Researcher: What surface does this nanobody cover on its target, a lectin from Pentapetalae? These are the starting sequences.

Target: MEYSHEHRDGHSNPHRKAESSHVEVDPNHQGSFKVPIKALNIIWGNDPRFWQLISLSEEETQLTGFKDGAVLLQVNWIEVTGKVISSNFSKEAPASKYEIYYIVKFKVDAFGWHSVPIKFKVRINGEETVKSMNLESYREKNDVWHEIPGGEFSVVNESTAGNVEFGVFEVESDWWKGGMVLAGIKIKPKVDY

Nanobody: EVQLVESGGGVVQPGGSLRLSCAASGFAFRRNPMYWYRQAAGIERELIASISVKGSTDYVDSVKGRFTISRDNSENTMYLQMNSLRAEDTGLYYCARPRLSRDLSPESNTYWGQGTLVTVSS

A model of the two together, with the target as the first chain:
Amino acid sequence: MEYSHEHRDGHSNPHRKAESSHVEVDPNHQGSFKVPIKALNIIWGNDPRFWQLISLSEEETQLTGFKDGAVLLQVNWIEVTGKVISSNFSKEAPASKYEIYYIVKFKVDAFGWHSVPIKFKVRINGEETVKSMNLESYREKNDVWHEIPGGEFSVVNESTAGNVEFGVFEVESDWWKGGMVLAGIKIKPKVDY
Amino acid sequence: EVQLVESGGGVVQPGGSLRLSCAASGFAFRRNPMYWYRQAAGIERELIASISVKGSTDYVDSVKGRFTISRDNSENTMYLQMNSLRAEDTGLYYCARPRLSRDLSPESNTYWGQGTLVTVSS
Repeated sequence: MEYSHEHRDGHSNPHRKAESSHVEVDPNHQGSFKVPIKALNIIWGNDPRFWQLISLSEEETQLTGFKDGAVLLQVNWIEVTGKVISSNFSKEAPASKYEIYYIVKFKVDAFGWHSVPIKFKVRINGEETVKSMNLESYREKNDVWHEIPGGEFSVVNESTAGNVEFGVFEVESDWWKGGMVLAGIKIKPKVDY
Repeated sequence: EVQLVESGGGVVQPGGSLRLSCAASGFAFRRNPMYWYRQAAGIERELIASISVKGSTDYVDSVKGRFTISRDNSENTMYLQMNSLRAEDTGLYYCARPRLSRDLSPESNTYWGQGTLVTVSS
């Protein structure tokens, strides 16, 4: 365990900053976007006591659409955020409604998810919506990848679409949680049928 | 209301052993990682050992192989077995319950015990 003073010299930031703000077009699903781990801000995400970055297997990459994952080992502060920029919505096959899915798996030894709800937030055009959900039902089906619906937003006019910010949060309790693997976030057009 | 009470310190000769205890109350002990720190006179506290919620352990190099951290969740107690003690191990030993936030100042967010003194002298 390293001496905590030395982190103040600026050589290591325990928080993982997004390396890129743009999203990738999903070649398998027209109008969809993928937000990989490298495009996410993860509070404490650079500290191996709390998070571990991993490469996903070929099978997992095929199932999830992502090459890497972030393993949540244990924290009492969940804060993972990302954004998509307005130019992504004006390009190919734009839709008026989108849903945000968090692509996660729970290990068999996952813990703490029964204890508190998890908040999913979406901000567009200065307005924020919050969806609160207890994830224990997903945790109970361990070792399979889930697409958890973590909010939605509407783009009324392509010329007025701003940046869409989103994230998953648990910052209100002292309750430690762990055993979740995040592969990334998918933003999909919402089909009315 | 969080309380951490260390015990087991004392005076011991070089090469000797001590077992420290940390009795915890006021929180769900088994659902928290726990840490041991030590502080020699005139220097800042040093994290020396940690145990995760799932029981995984980690140590700084200076104590690895000599110290063993453990926990008994049924007794809400953490332990530090210290073997092959050296003069440089002298100091005040604290147990701690870490608490994360966005803030990079862990002392303001961590719950500390009062410490137990270990003196290694010939």

Modeller: It covers a patch made mostly of loops, where the target's aromatic Trp44, Phe50, Trp77, Phe111, Trp175 and Trp176 lie among polar residues such as His15, Gln74 and Asn76 and the acidic Glu79, Asp109 and Asp174. Numbering is sequential along each chain and follows no antibody scheme. All structures and binding effects here are computed, not measured.

Researcher: Each trial is compared with the parent sequence, the best design so far. What do Lys54Ser in CDR2 and Arg102Ser in CDR3 do?

Modeller: Predicted affinity falls. The binder's Lys54 lies against target Asp109 and Phe111 and hydrogen-bonds to the Asp109 backbone, while Ser54 makes no lasting contact. Ser102 gives up arginine's salt bridge to target Glu79 and its packing against Ile43. Either shortened side chain could be responsible.

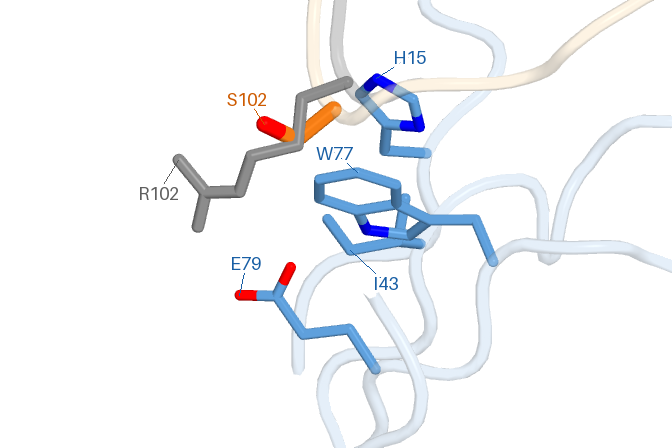
Arg102Ser near target His15, Ile43, Trp77 and Glu79, with the old side chain gray, the new one orange and target residues blue. The close-ups each come from a single predicted structure, whose polar contacts are dashed; the text counts only contacts that most of the models share.

Researcher: What about Val53Asn in CDR2?

Modeller: It is predicted to weaken binding greatly. Both residues touch target Phe111 and form a backbone hydrogen bond to target Gln74, but the pose shifts. A polar amide probably suits that aromatic neighbour less well than valine does.

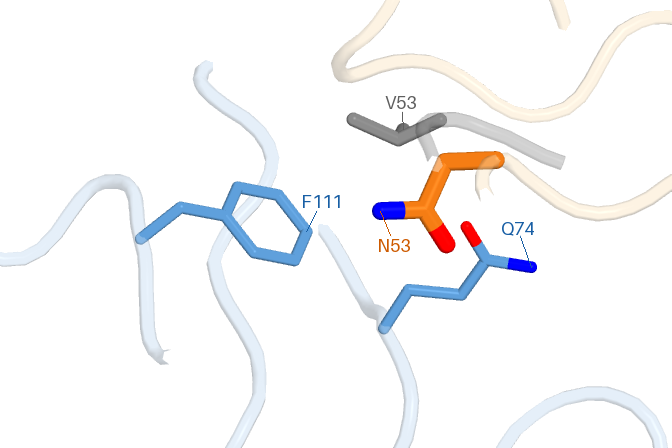
Val53Asn with target Gln74 and Phe111.

Researcher: And Tyr59Met in CDR2 with Leu104Tyr in CDR3?

Modeller: Predicted affinity is about the same, so the parent sequence stays. Binder position 59 loses only a glancing contact with target Met1. Tyr104 keeps leucine's contacts with target Pro14 and His15 and also reaches Asn13, with no evident net benefit.

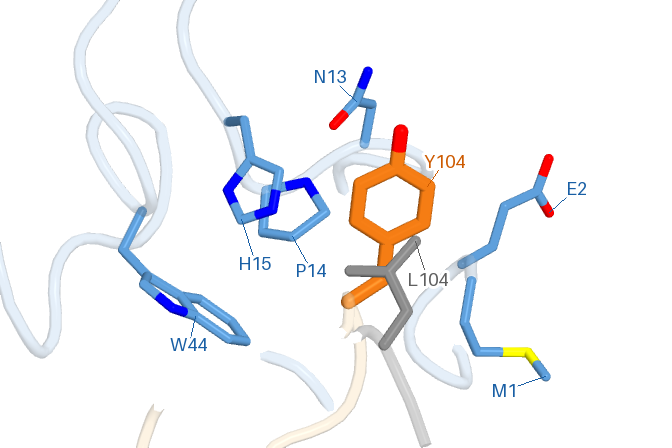
Leu104Tyr with target residues including Asn13, Pro14 and His15.

Researcher: How does Pro33His in CDR1 fare with Arg102Gly?

Modeller: Predicted affinity falls sharply. In the parent sequence, Pro33 rests against target Gln74 and Trp176, and Arg102 engages target His15, Ile43, Trp77 and Glu79. The variant cannot be placed reliably on the target, so its contacts are unknown and neither replacement can be singled out.

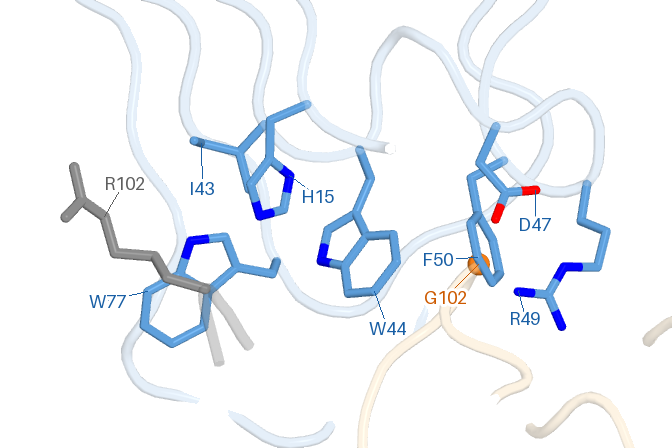
Arg102Gly, laid onto the earlier design's pose, with target residues including His15, Ile43 and Trp77.

Researcher: What does Glu107Asp in CDR3 do?

Modeller: It leaves predicted binding essentially unchanged and is not kept. Neither acidic side chain holds a contact with the target, which probably explains why the length matters little.

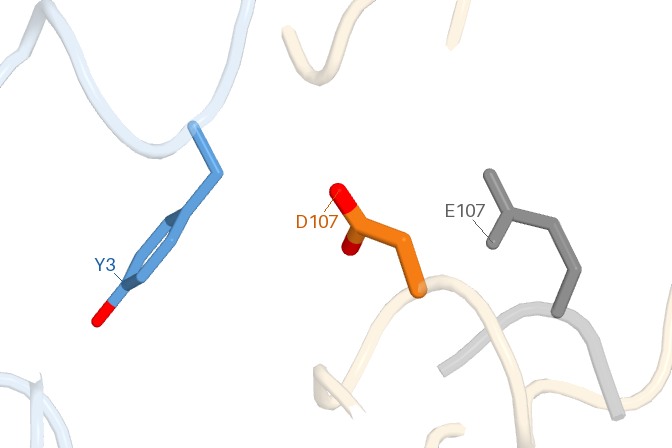
Glu107Asp with target Tyr3, the old binder laid onto the new pose.

Researcher: And Arg99Leu with Leu100His, both in CDR3?

Modeller: The pair is predicted to weaken binding. Leu99 cannot make arginine's salt bridge to target Asp174. The binder's Leu100 nestles among target Trp44, Phe50, Val75 and Trp176, whereas His100 lies against target Asn76 and Trp77, hydrogen-bonding to Asn76 in a shifted pose. Binder Arg31 picks up a salt bridge to Asp174, but the new polar contacts apparently do not repay the losses.

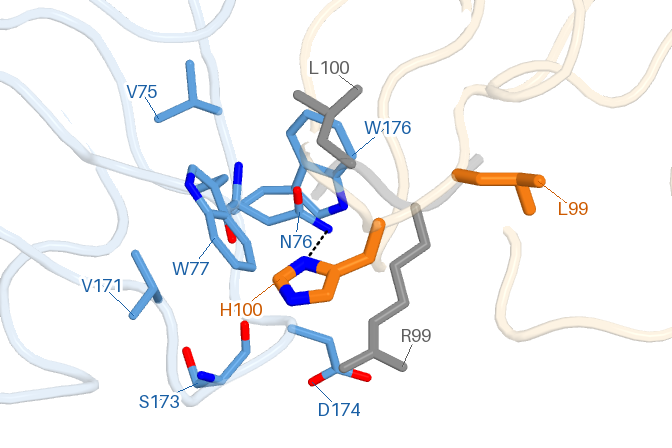
Arg99Leu and Leu100His with target residues including Val75, Asn76, Trp77, Asp174 and Trp176.

Researcher: What happens with Arg31Met in CDR1 and Arg97Tyr in CDR3?

Modeller: Predicted affinity falls. The binder's Arg31 leans on target Trp175, while Met31 only grazes that ring and its aromatic neighbours. Tyr97 loses a faint contact with target Asp174, and binder Tyr35 loses its hydrogen bond to target Arg49. Looser CDR1 packing may contribute, though this trial does not isolate it.

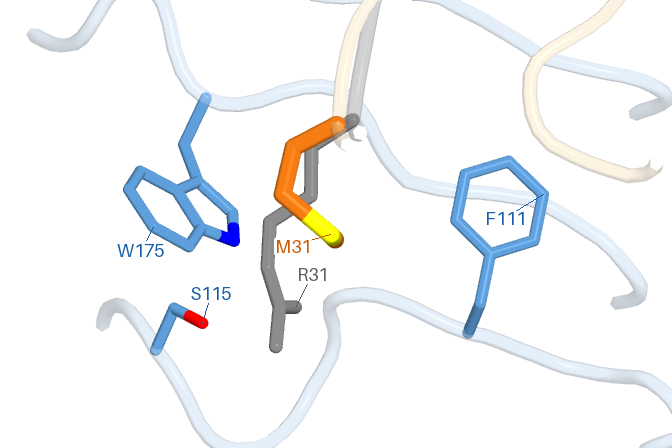
Arg31Met with target Phe111, Ser115 and Trp175.

Researcher: What about Ser52Met and Lys54Ile in CDR2?

Modeller: Predicted affinity rises, and both enter the parent sequence. Where Ser52 only brushes target Gln74, Met52 settles against both Leu73 and Gln74. Ile54 retains packing with target Asp109 and Phe111, although lysine's hydrogen bond goes, as does the one from binder Tyr35 to target Arg49. Nonpolar packing plausibly outweighs those bonds, but the credit belongs to the pair.

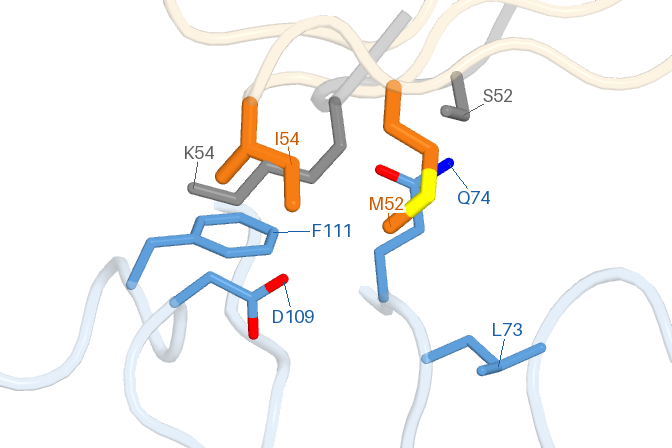
Ser52Met and Lys54Ile with target Leu73, Gln74, Asp109 and Phe111.

Researcher: And Arg31Asn in CDR1?

Modeller: This replacement is predicted to strengthen binding and is carried forward. Asn31 keeps the contact with target Trp175, adds packing against Trp176 and hydrogen-bonds to the Trp176 backbone. A short amide seems well sized to reach that backbone. The gain comes even though binder Arg102 loses touch with target Ile43.

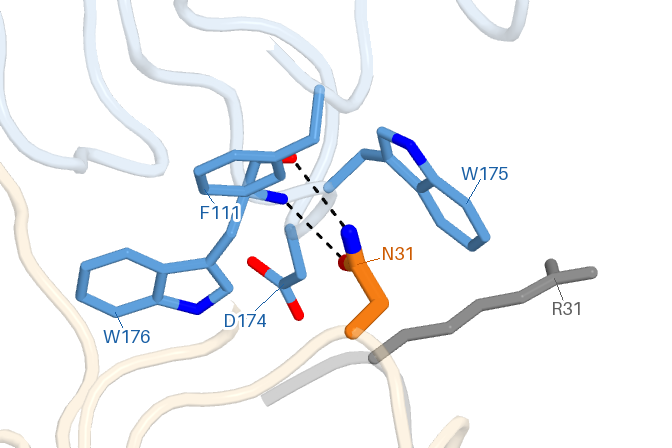
Arg31Asn with target Phe111, Asp174, Trp175 and Trp176.

Researcher: How do Tyr59Arg and Leu100Ser fare?

Modeller: Predicted affinity falls steeply. Arg59 makes no lasting contact. Ser100 adds hydrogen bonds around target Trp44, Asn76 and Trp77, but loses leucine's packing with Val75 and Trp176. The pose moves, and binder Arg99 loses its salt bridge to target Asp174. As with histidine, polar bonds look like a poor substitute for filling this hydrophobic site, though neither replacement at 100 comes alone.

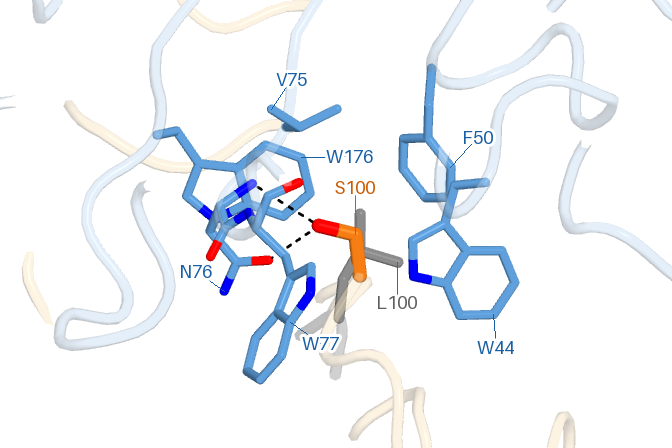
Leu100Ser with target Trp44, Phe50, Val75, Asn76, Trp77 and Trp176.

Researcher: What about Asn31Arg with Ile54Leu?

Modeller: Together they are predicted to weaken binding greatly. Restoring Arg31 removes asparagine's packing and hydrogen bond with target Trp176, undoing the earlier gain. Leu54 still meets target Phe111 and also touches Asp109, so the contacts do not explain any further cost from it.

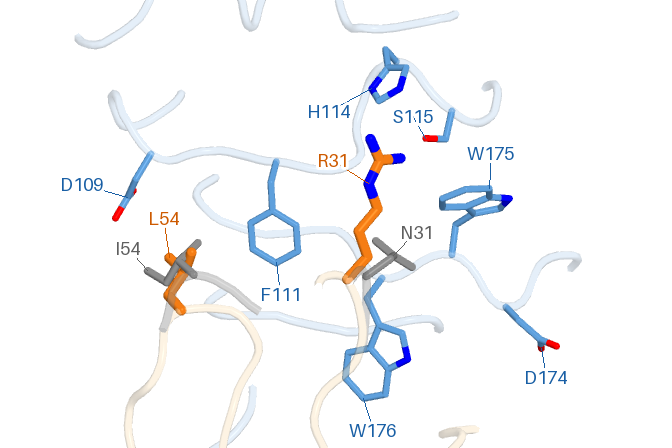
Asn31Arg and Ile54Leu with target residues including Asp109, Phe111, Trp175 and Trp176.

Researcher: And Leu104Val in CDR3?

Modeller: Predicted affinity holds about level, and leucine stays. In this parent sequence Leu104 only skims target Trp44, and valine does likewise, suggesting a tolerant position at the edge of the interface.

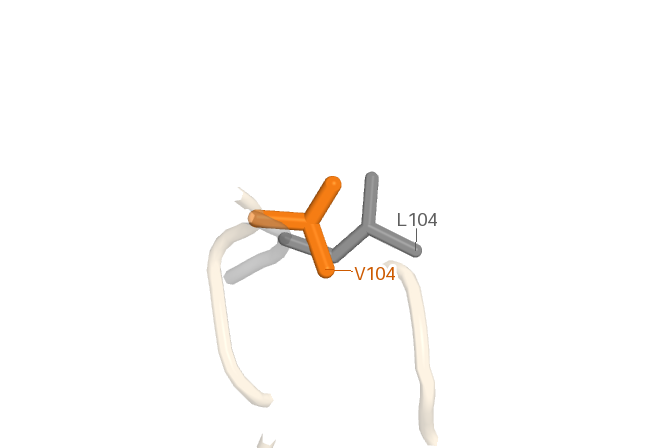
Leu104Val, with no target residue close enough to be drawn.

Researcher: What do Pro33His and Leu100Val do?

Modeller: There is a large fall in predicted affinity. Val100 still meets target Trp44 and Phe50 but no longer reaches Val75 or Trp176. His33 hydrogen-bonds to target Gln74 and touches Phe111 and Trp176, while its neighbours rearrange: binder Asn31 loses its packing and side-chain bond with Trp176, and Asn32 its hydrogen bond. New backbone bonds to Trp176 and a salt bridge from binder Arg97 to target Asp174 apparently cannot compensate. Either replacement could be costly.

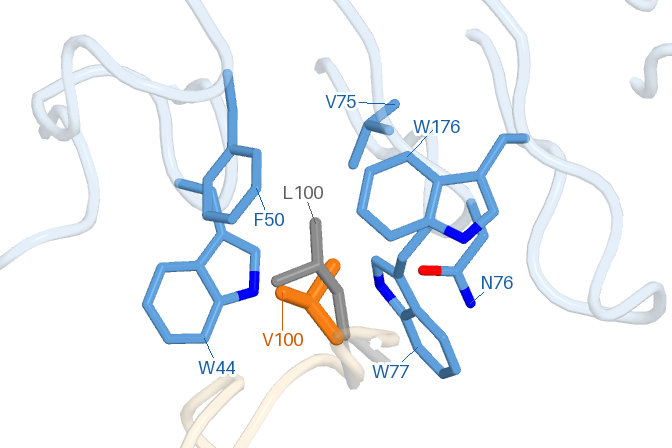
Leu100Val with target Trp44, Phe50, Val75, Asn76, Trp77 and Trp176.

Researcher: How about Ser50Trp in CDR2?

Modeller: Predicted binding hardly changes, so serine stays. Trp50 reaches target Arg49, where serine has no stable contact, but that extra packing seems to add little.

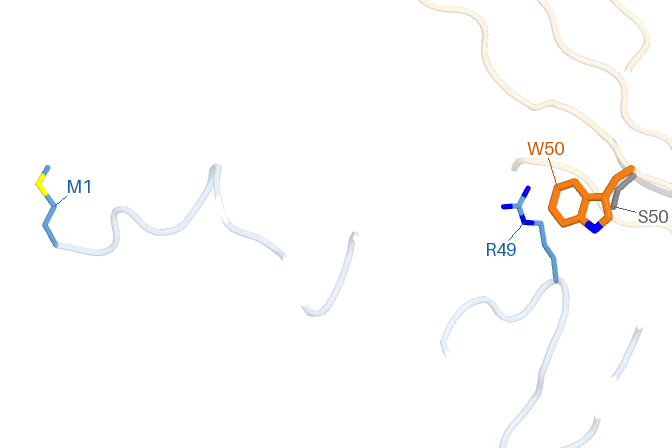
Ser50Trp with target Met1 and Arg49.

Researcher: And Ser50Lys with Arg102His?

Modeller: Predicted affinity falls sharply. His102 keeps the backbone bond to target His15 and the packing with Trp77, but loses the salt bridge to Glu79. Lys50 brings a positive charge to the fringe of target Arg49, and binder Val53 loses its backbone bond to target Gln74. Poorer charge matching at either replaced position is a plausible cause.

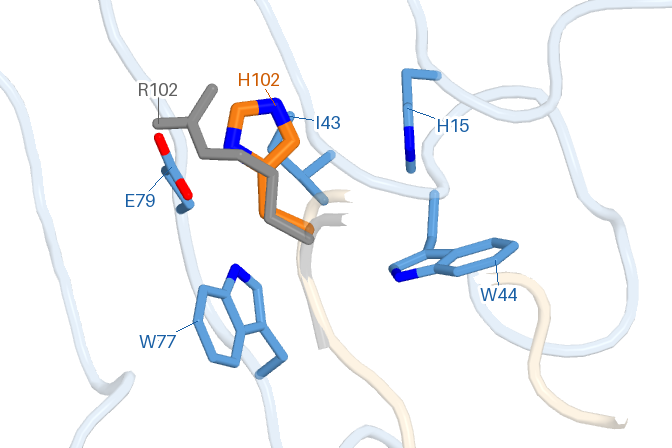
Arg102His with target His15, Ile43, Trp44, Trp77 and Glu79.

Researcher: What does Asn31Leu do?

Modeller: It is predicted to weaken binding greatly. Leucine is similar in size and still touches target Trp175, but loses the packing and hydrogen bond with Trp176. Binder Met52 also leaves target Leu73, and binder Val53 loses its bond to Gln74. This single replacement supports the inference that the amide matters.

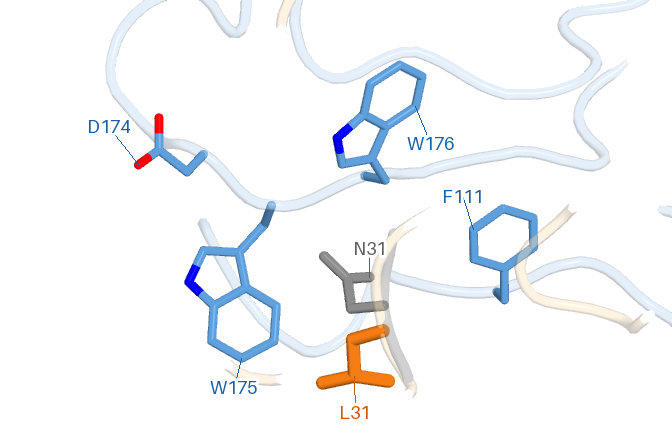
Asn31Leu with target Phe111, Asp174, Trp175 and Trp176.

Researcher: What about Asp103Ser and Pro106Leu in CDR3?

Modeller: Predicted affinity rises, and both join the parent sequence. Leu106 extends proline's contact with target Trp44 to include Phe50. Ser103 forms a backbone hydrogen bond to target His15, and binder Leu100 gains packing against target Asn76. Fuller cover of the aromatic rings may be the reason, since the His15 bond also appears with Ser50Trp without benefit, but neither replacement is isolated.

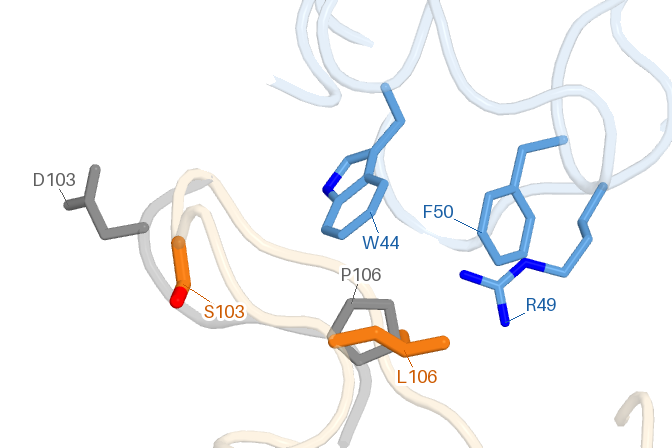
Pro106Leu and Asp103Ser with target Trp44, Arg49 and Phe50.

Researcher: And Pro33Ala in CDR1?

Modeller: Predicted affinity falls a long way. Ala33 keeps the contact with target Trp176 but loses Gln74. Binder Ala28, Asn31 and Met52 also lose packing against target Trp175, Trp176 and Leu73, respectively. Proline's rigid ring probably both fills space and holds the loop in shape.

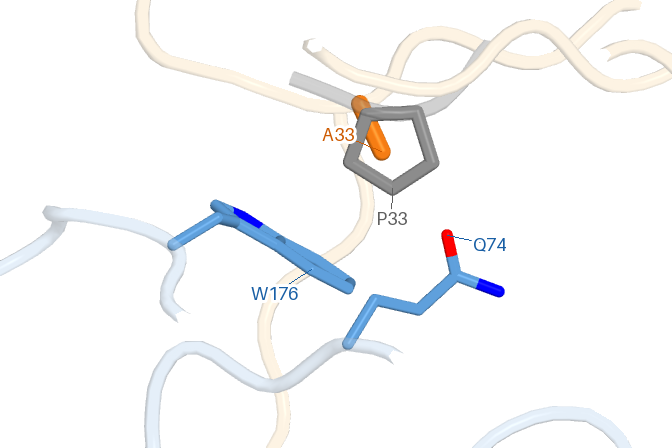
Pro33Ala with target Gln74 and Trp176.

Researcher: Which design is best overall?

Modeller: The one carrying Arg31Asn, Ser52Met, Lys54Ile, Asp103Ser and Pro106Leu. Its predicted binding is far stronger than the starting design's, and its interface is modelled with confidence.

Final sequence: EVQLVESGGGVVQPGGSLRLSCAASGFAFRNNPMYWYRQAAGIERELIASIMVIGSTDYVDSVKGRFTISRDNSENTMYLQMNSLRAEDTGLYYCARPRLSRSLSLESNTYWGQGTLVTVSS

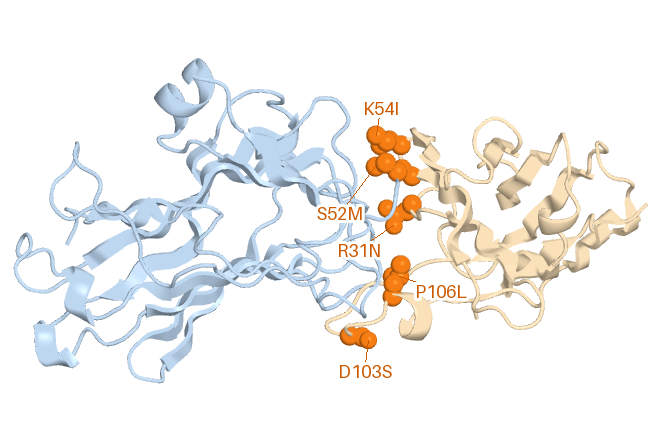
The whole final complex, with the target pale blue, the binder pale orange and side chains that differ from the start as orange spheres.

Researcher: So what does this target want from a binder?

Modeller: The predictions favor nonpolar side chains over its aromatic loops, supported by well-placed polar groups. In CDR1, that means Asn31 bonding to the backbone of target Trp176, with Pro33 against Gln74 and Trp176. In CDR2, it means Met52 against target Leu73 and Gln74, and Val53 and Ile54 against target Phe111. In CDR3, Leu100 and Leu106 cover target Trp44 and Phe50, while Arg99 and Arg102 pair with target Asp174 and Glu79. The evidence is cleanest at binder positions 31, 33 and 53, as the others rest on paired replacements.

The predictions disfavor arginine or leucine at binder position 31, removing proline at 33, asparagine at 53, smaller or polar residues at 100, and giving up either salt bridge. Extra bulk at binder positions 50 and 104 adds contact without an evident predicted gain, and new hydrogen bonds appear a poor trade when they cost packing among the target's aromatic rings.